Side-chain replacements in a minibinder for ribosomal protein L6

The target is bacterial 50S ribosomal protein L6.

Target sequence: MGKISKKPISIPKDVEIEIIDEKIKVKGLLGALDYVCPKFIKIKKDDGHLRVEIEDQNNLEEKAMQGTATRLIENMLEGVTRGFEKRLQLVGIGFNAFVPQEGSLILNIGFSHPVKFKIPSGIKAGVEKGATITIKGIDKQLVGETAARIRQLRKPDVYKGKGIKYEDEEIRKKAMKKVVAPTA

Starting binder, a 70-residue miniprotein: SGPAMRRLRQLNRKSKREPLPQSEVVEVFDLIFEVADQQPELHIKWDYEKYENGVKIYVWPWRPGESPQQ

Structure prediction before any mutation:
């Protein structure tokens, strides 16, 4: 179900917009992003707003792409002004992480040897006390993908929840009601 | 023990006295991975403390059954 009527996209105050042919460039305090639209999409700048227009209002594929382009542009505006962040938490005794240099994340996550993860360009990783990994960037998709790849190095187990979880992730644990000696 | 382990011990001792500069912090982790490759049975734990002028890095390599004092 495509969206038939769209509100204009508000341009944040300190954002520069450049539209050349099918390409829109968005520049803000945190950086710049660009996007190349399908030819049937026209982006018009009008008094502090952007409008995403399509050639054929009766074409379902064009309507779907109109919605996708609208969300992408909204994410670009948010990315260059506020940025995106995902937070991961290390759960386990002795687990930690460190960024020894830009682009490299080293983890102790319960294996006999440390794990090295290469941080992609455009992402800034950090580690806070309490073993929280922060993943920041202006590209929403890249931030999410990077966080997911790090979590996949050791997904939380179902017994003690040990591993790497999203900070807001709820871990369902098994066998918490087994007849075993309680931890003292 | 090989040259990588000897250099790692040297940097570990230096780190006890003073925070390491950035180039040596990178070297410590490169050496940790090199040692891990050369001695797969060796367990390696590490921890760190950040300072304004560098990082102290603590490294505890041991073999299961020969664990050092904690």
């Amino acid at each position: 179900m495509g969206k038939i009527s769209k509100k204009p996209i508000s341009i944040p105050k300190d954002v520069e917009i450049e539209i050349i042919d099918e390409k829109i460039k968005v520049k803000g305090l945190l950086g710049a992003l660009d996007y190349v639209c399908p030819k049937f999409i026209k982006i018009k700048k009008d008094d502090g707003h952007l409008r995403v227009e399509i050639e054929d209002q009766n074409n379902l594929e064009e309507k779907a792409m109109q919605g996708t382009a609208t969300r992408l542009i909204e994410n670009m505006l948010e990315g260059v002004t506020r940025g995106f962040e995902k937070r991961l938490q290390l759960v386990g005794i002795g687990f930690n992480a460190f960024v020894p240099q830009e682009g490299s994340l080293i983890l102790n996550i319960g294996f006999s040897h440390p794990v090295k993860f290469k941080i992609p360009s455009g992402i800034k990783a950090g580690v806070e006390k309490g073993a929280t990994i922060t993943i920041k960037g202006i590209d929403k998709q890249l931030v999410g993908e990077t966080a997911a790849r790090i979590r996949q190095l050791r997904k939380p187990d179902v017994y003690k929840g040990k591993g790497i979880k999203y900070e807001d992730e709820e871990i369902r644990k098994k066998a918490m009601k087994k007849v075993v000696a309680p931890t003292a | 023990s090989g040259p990588a382990m000897r250099r790692l011990r040297q940097l570990n001792r230096k780190s006890k006295r003073e925070p390491l500069p950035q180039s040596e912090v990178v070297e410590v982790f490169d050496l940790i991975f090199e040692v891990a490759d050369q001695q797969p049975e060796l367990h390696i734990k590490w921890d760190y403390e950040k300072y304004e002028n560098g990082v102290k890095i603590y490294v505890w390599p041991w073999r299961p059954g020969e664990s050092p004092q904690q």

All structures and binding outcomes here come from computation, not measurement.

Step 1. The binder's S23, in helix 2, makes no steady target contact. True or false: S23E is predicted to weaken binding.

Result: False; it does about as well. E23 also finds no partner, which probably explains the tolerance, although the binder's W46 loses a backbone hydrogen bond to target N96. The starting design remains the parent sequence.

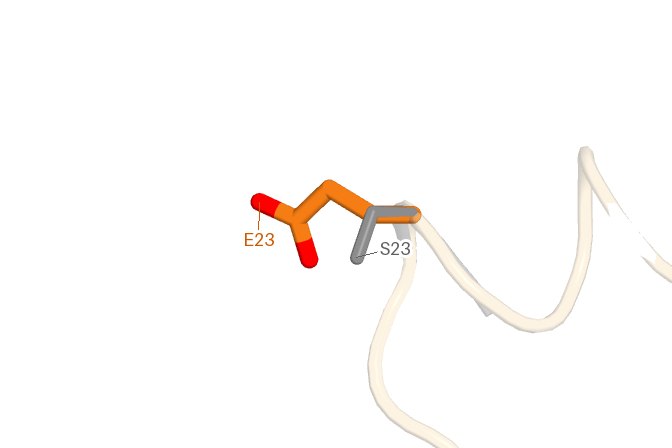
S23E, with no target residue close enough to draw; close-ups show old side chains in gray, new ones in orange and target residues in blue. These views use one predicted model apiece and draw its polar contacts as dashes; the discussion ignores those that don't recur across predictions.

Step 2. The binder's F29, in helix 2, packs against target F98, P100 and I106. Is F29L predicted to improve on the parent sequence?

Result: No, it is a step backward, and the model cannot place it reliably. Leucine may be too small to cover this hydrophobic patch. F29 stays.

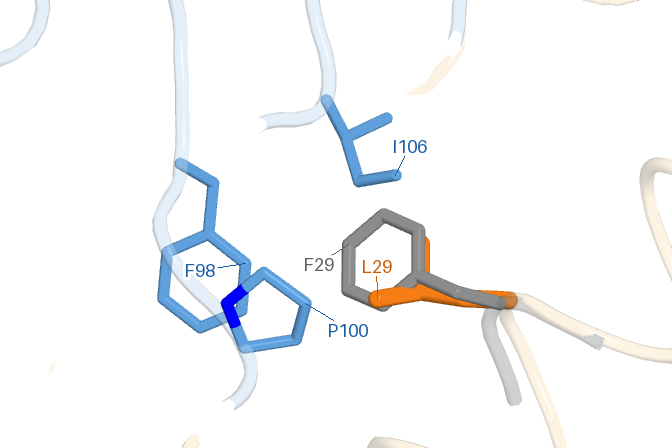
F29L beside target F98, P100 and I106.

Step 3. The binder's I44, in strand 1, shares a backbone hydrogen bond with target S112. Does I44Q impair predicted binding?

Result: Yes, severely, and the pose becomes uncertain. Glutamine has the same backbone groups, so isoleucine's nonpolar, strand-favoring side chain probably helps hold them in position. I44 stays.

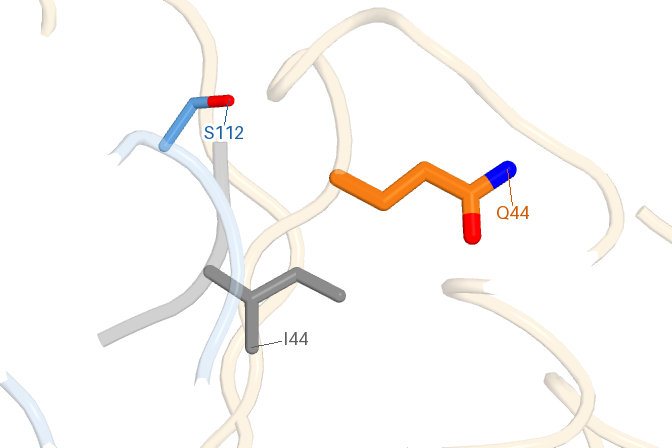
I44Q, laid onto the parent's pose, with target S112.

Step 4. The binder's V55, in strand 2, rests against target F98. True or false: V55L is predicted to weaken binding.

Result: True, and no dependable pose emerges. The longer leucine may crowd F98 or suit the strand less well. V55 stays.

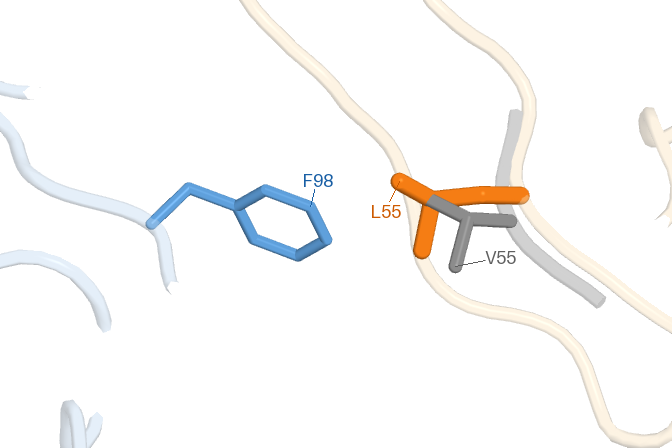
V55L next to target F98.

Step 5. The binder's P61, in strand 2, has no lasting target contact. Is P61L predicted to be an improvement?

Result: Yes. L61 has no steady contact either, so the interface does not explain the gain. Replacing proline restores a backbone NH, which might stabilize the binder's own sheet. P61L enters the parent sequence.

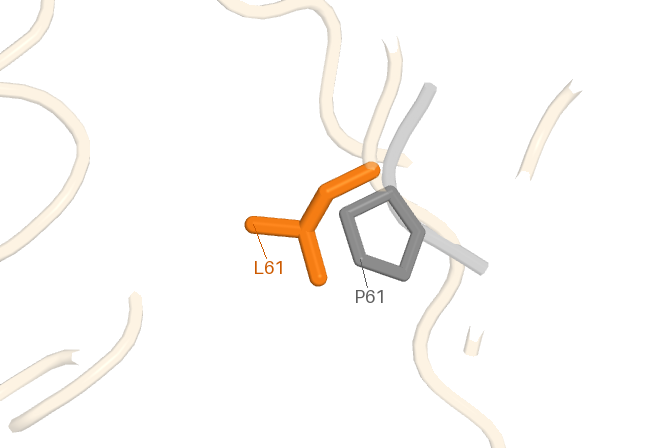
P61L, with no target residue near enough to show.

Step 6. The binder's K50, in strand 1, only grazes target F98. Does K50E impair predicted binding?

Result: Yes. E50 packs against F98, while the binder's I44 loses its packing on target H113. The charge reversal may shift the strand in this parent sequence, though the cause is unclear. K50 stays.

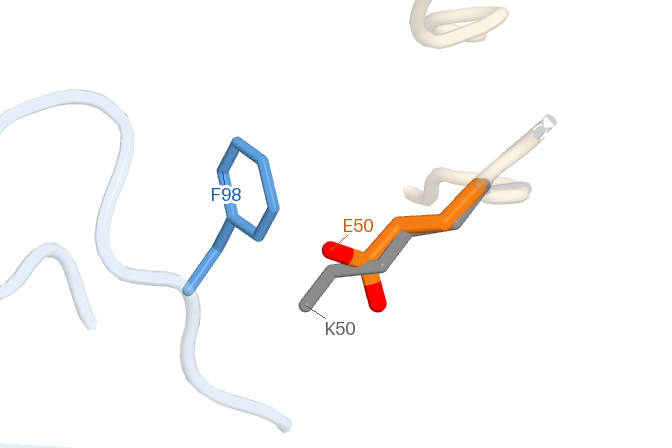
K50E near target F98.

Step 7. In the binder's helix 2, V26 touches target Q101 and A36 touches target H113. True or false: V26L/A36V is predicted to weaken binding.

Result: True, by a wide margin, with no trustworthy pose. Both replacements add bulk and could push the helix away, but neither can be blamed individually. Both are dropped.

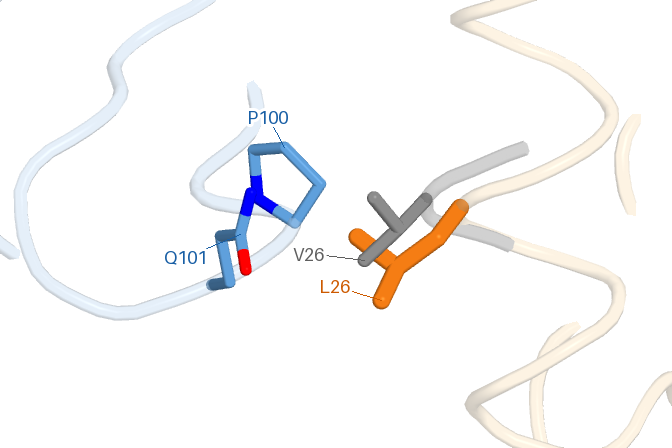
V26L with target P100 and Q101.

Step 8. The binder's I32, in helix 2, packs on target P114. Its I44 bonds to the target's S112 backbone and, in this parent sequence, leans on H113 and P114. Is I32L/I44Y predicted to be an improvement?

Result: No, it is far worse, and its placement is unresolved. Like glutamine, tyrosine lacks the branching near the backbone that position 44 may need, but I32L could also contribute. Both isoleucines stay.

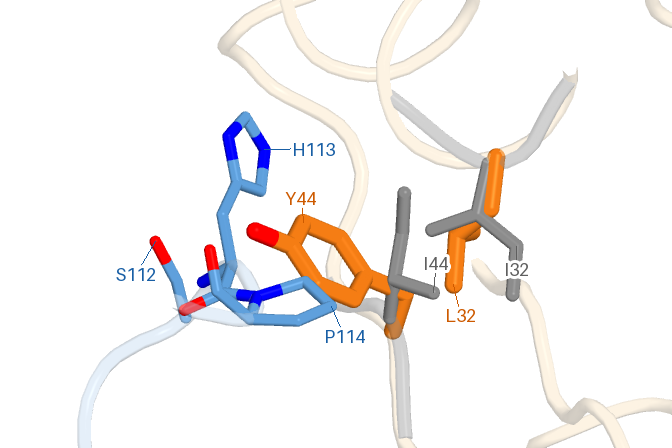
I32L/I44Y, laid onto the parent's pose, with target S112, H113 and P114.

Step 9. The binder's V25, in helix 2, sits against target F98 and P100. Does V25A impair predicted binding?

Result: Yes, greatly, and the model settles on no clear pose. Alanine probably leaves a gap against these nonpolar rings. V25 stays.

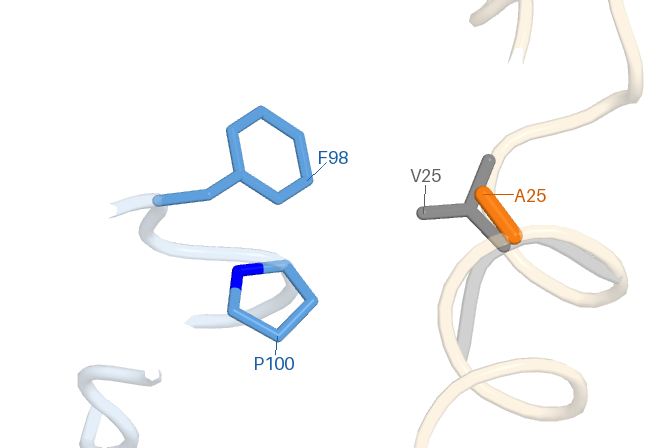
V25A, laid onto the parent's pose, with target F98 and P100.

Step 10. The binder's A36 lies against target H113. True or false: A36Y is predicted to weaken binding.

Result: True, and the loss is large, with no reliable pose. There seems to be little room beside H113, which would also fit the outcome of V26L/A36V. A36 stays.

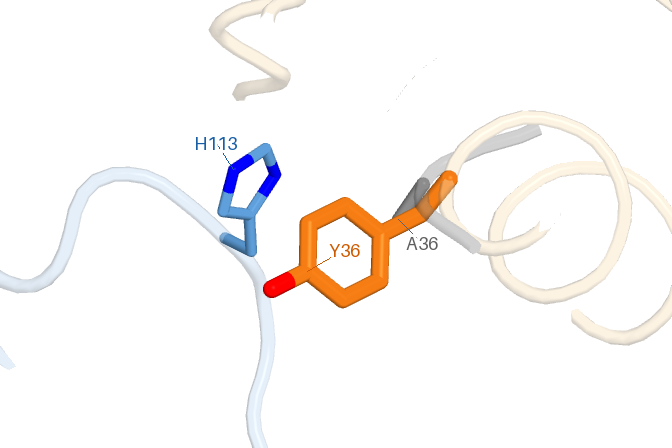
A36Y beside target H113.

Step 11. The binder's V25 contacts target F98 and P100, while its K50 brushes F98. Is V25F/K50R predicted to be an improvement?

Result: No, it is much worse, and the binding geometry is uncertain. Arginine preserves the charge, so an oversized ring at 25 is the likelier cause, although the replacements are not separated. Neither is kept.

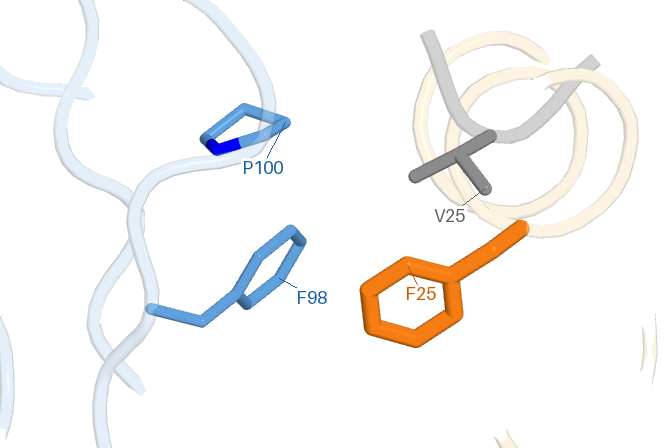
V25F with target F98 and P100.

Step 12. The binder's W46, in strand 1, spreads across target N96, A97, F98, I106, L107, N108 and P114, and hydrogen-bonds to N108 through backbone and side chain. Does W46I impair predicted binding?

Result: Yes. I46 packs only on P114 and trades the N108 bonds for a backbone bond to N96. The binder's Y48 gains packing on target A97, apparently too little to offset losing the broad ring. W46 stays.

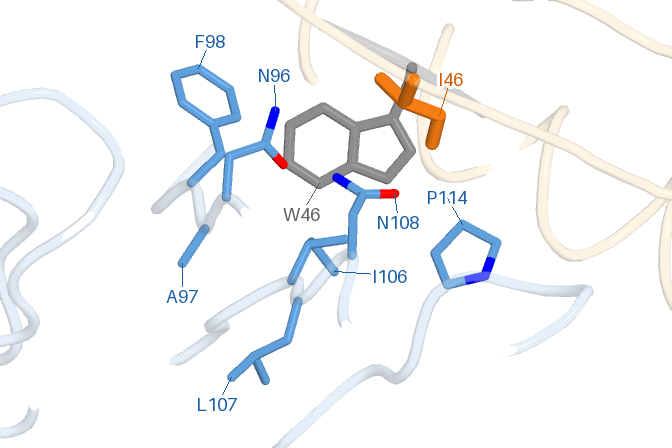
W46I among target N96, A97, F98, I106, L107, N108 and P114.

Step 13. The binder's V25 meets target F98 and P100, and its W46 covers the target strands around N96 and N108. True or false: V25I/W46F is predicted to weaken binding.

Result: False; it does far better. I25 keeps valine's partners with slightly more bulk. F46 packs on target F98, I106, N108 and P114, and its backbone bonds to both N96 and N108. The binder's Y48 again picks up target A97. A smaller ring may seat the strand better while isoleucine fills space, but neither replacement can be credited alone. Both enter the parent sequence.

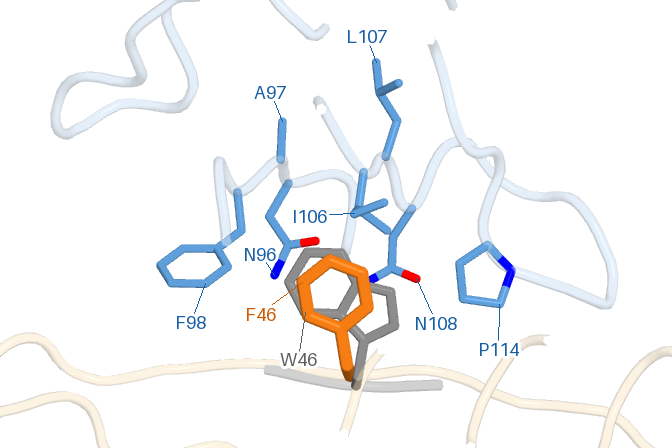
W46F among target N96, A97, F98, I106, L107, N108 and P114.

Step 14. The binder's S23 still has no steady partner on the target. Is S23E predicted to improve on the current parent sequence?

Result: No, they are roughly equal. E23 again makes no lasting contact, consistent with a position outside the interface. S23 stays.

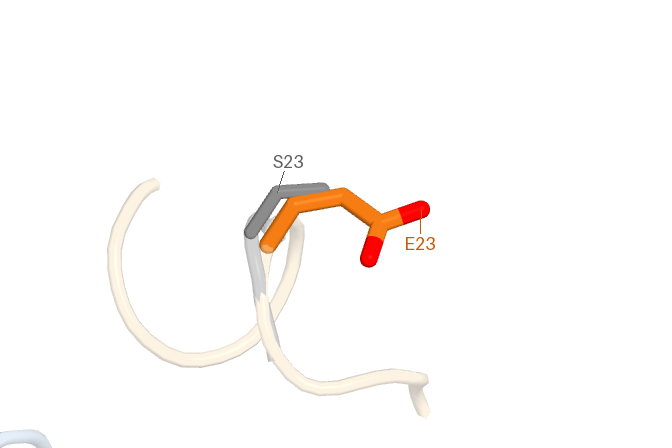
S23E, with no target residue within drawing range.

Step 15. The binder's F46 packs on target F98, I106, N108 and P114, with backbone bonds to N96 and N108. Does F46Y impair predicted binding?

Result: Yes. Y46 keeps the packing and the N108 bond and adds hydrogen bonds to the backbone of target F98 and I106, but loses the N96 bond. Accommodating the hydroxyl may displace the strand or cost more in shed water than the new bonds repay. F46 stays.

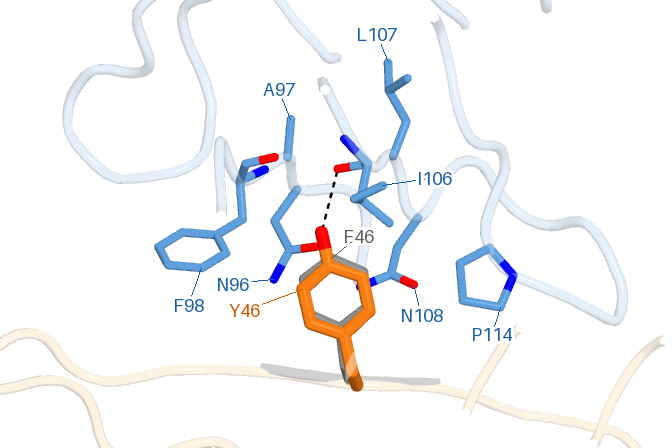
F46Y among target N96, A97, F98, I106, L107, N108 and P114.

Step 16. The binder's Q22, in helix 2, hydrogen-bonds to the backbone of target P100. True or false: Q22N is predicted to weaken binding.

Result: False; it performs about the same. The shorter N22 loses the bond, and the binder's K50 comes off target F98, suggesting that neither contact contributes much. Q22 stays.

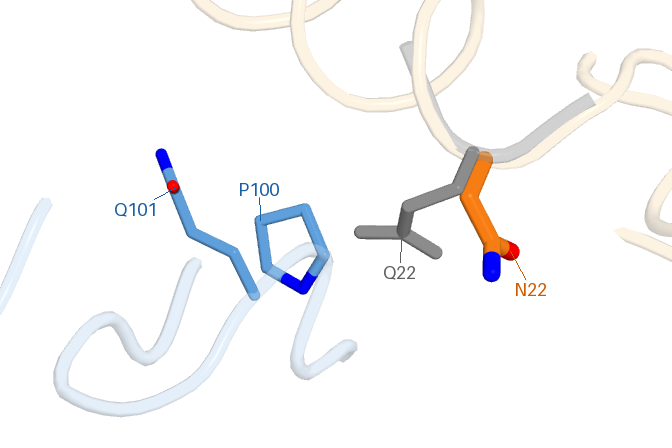
Q22N near target P100 and Q101.

Step 17. In the current parent sequence, the binder's K50 packs against target F98. Is K50E predicted to be an improvement?

Result: Yes, and it is kept. E50 only skims F98, so no new contact explains the gain. The same replacement hurt in step 6, before V25I/W46F, so its effect appears to depend on the surrounding sequence.

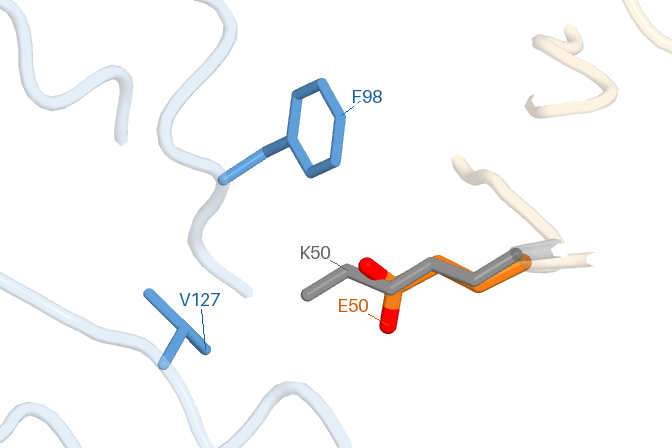
K50E with target F98 and V127.

The best design overall is V25I/W46F/K50E/P61L. It is predicted to bind far better than the starting binder, and its interface is modelled with confidence.

Final sequence: SGPAMRRLRQLNRKSKREPLPQSEIVEVFDLIFEVADQQPELHIKFDYEEYENGVKIYVWLWRPGESPQQ

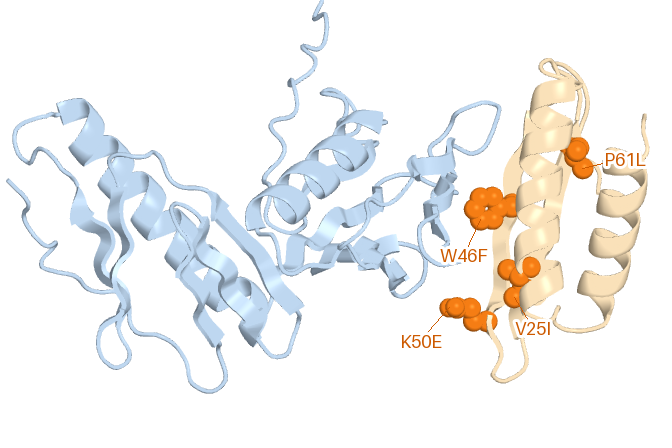
The final complex, with the target in pale blue, the binder in pale orange and side chains that differ from the start as orange spheres.

Against this target, the predictions favor closely fitted nonpolar side chains around target F98, P100, I106 and P114. The binder supplies these with I25, F29, I32, F33 and V55, although F33 is never varied and I32 never alone. Position 25 appears to need a medium, branched side chain, 29 an aromatic ring, 55 a compact valine, and 36, against target H113, something as small as alanine.

They also favor a binder strand anchored by backbone hydrogen bonds, from I44 to target S112 and from position 46 to target N96 and N108. Isoleucine suits 44, and phenylalanine, alongside I25, suits 46. The binder's D47 and Y48 add bonds to target N96 and A97.

Replacements to avoid, on these predictions, are those that shrink 25 or 29, enlarge 36 or 55, put glutamine at 44, or put isoleucine or tyrosine at 46. Positions 22 and 23 tolerate the changes tried, leucine is favored over proline at 61, and glutamate at 50 helps only once I25 and F46 are in place.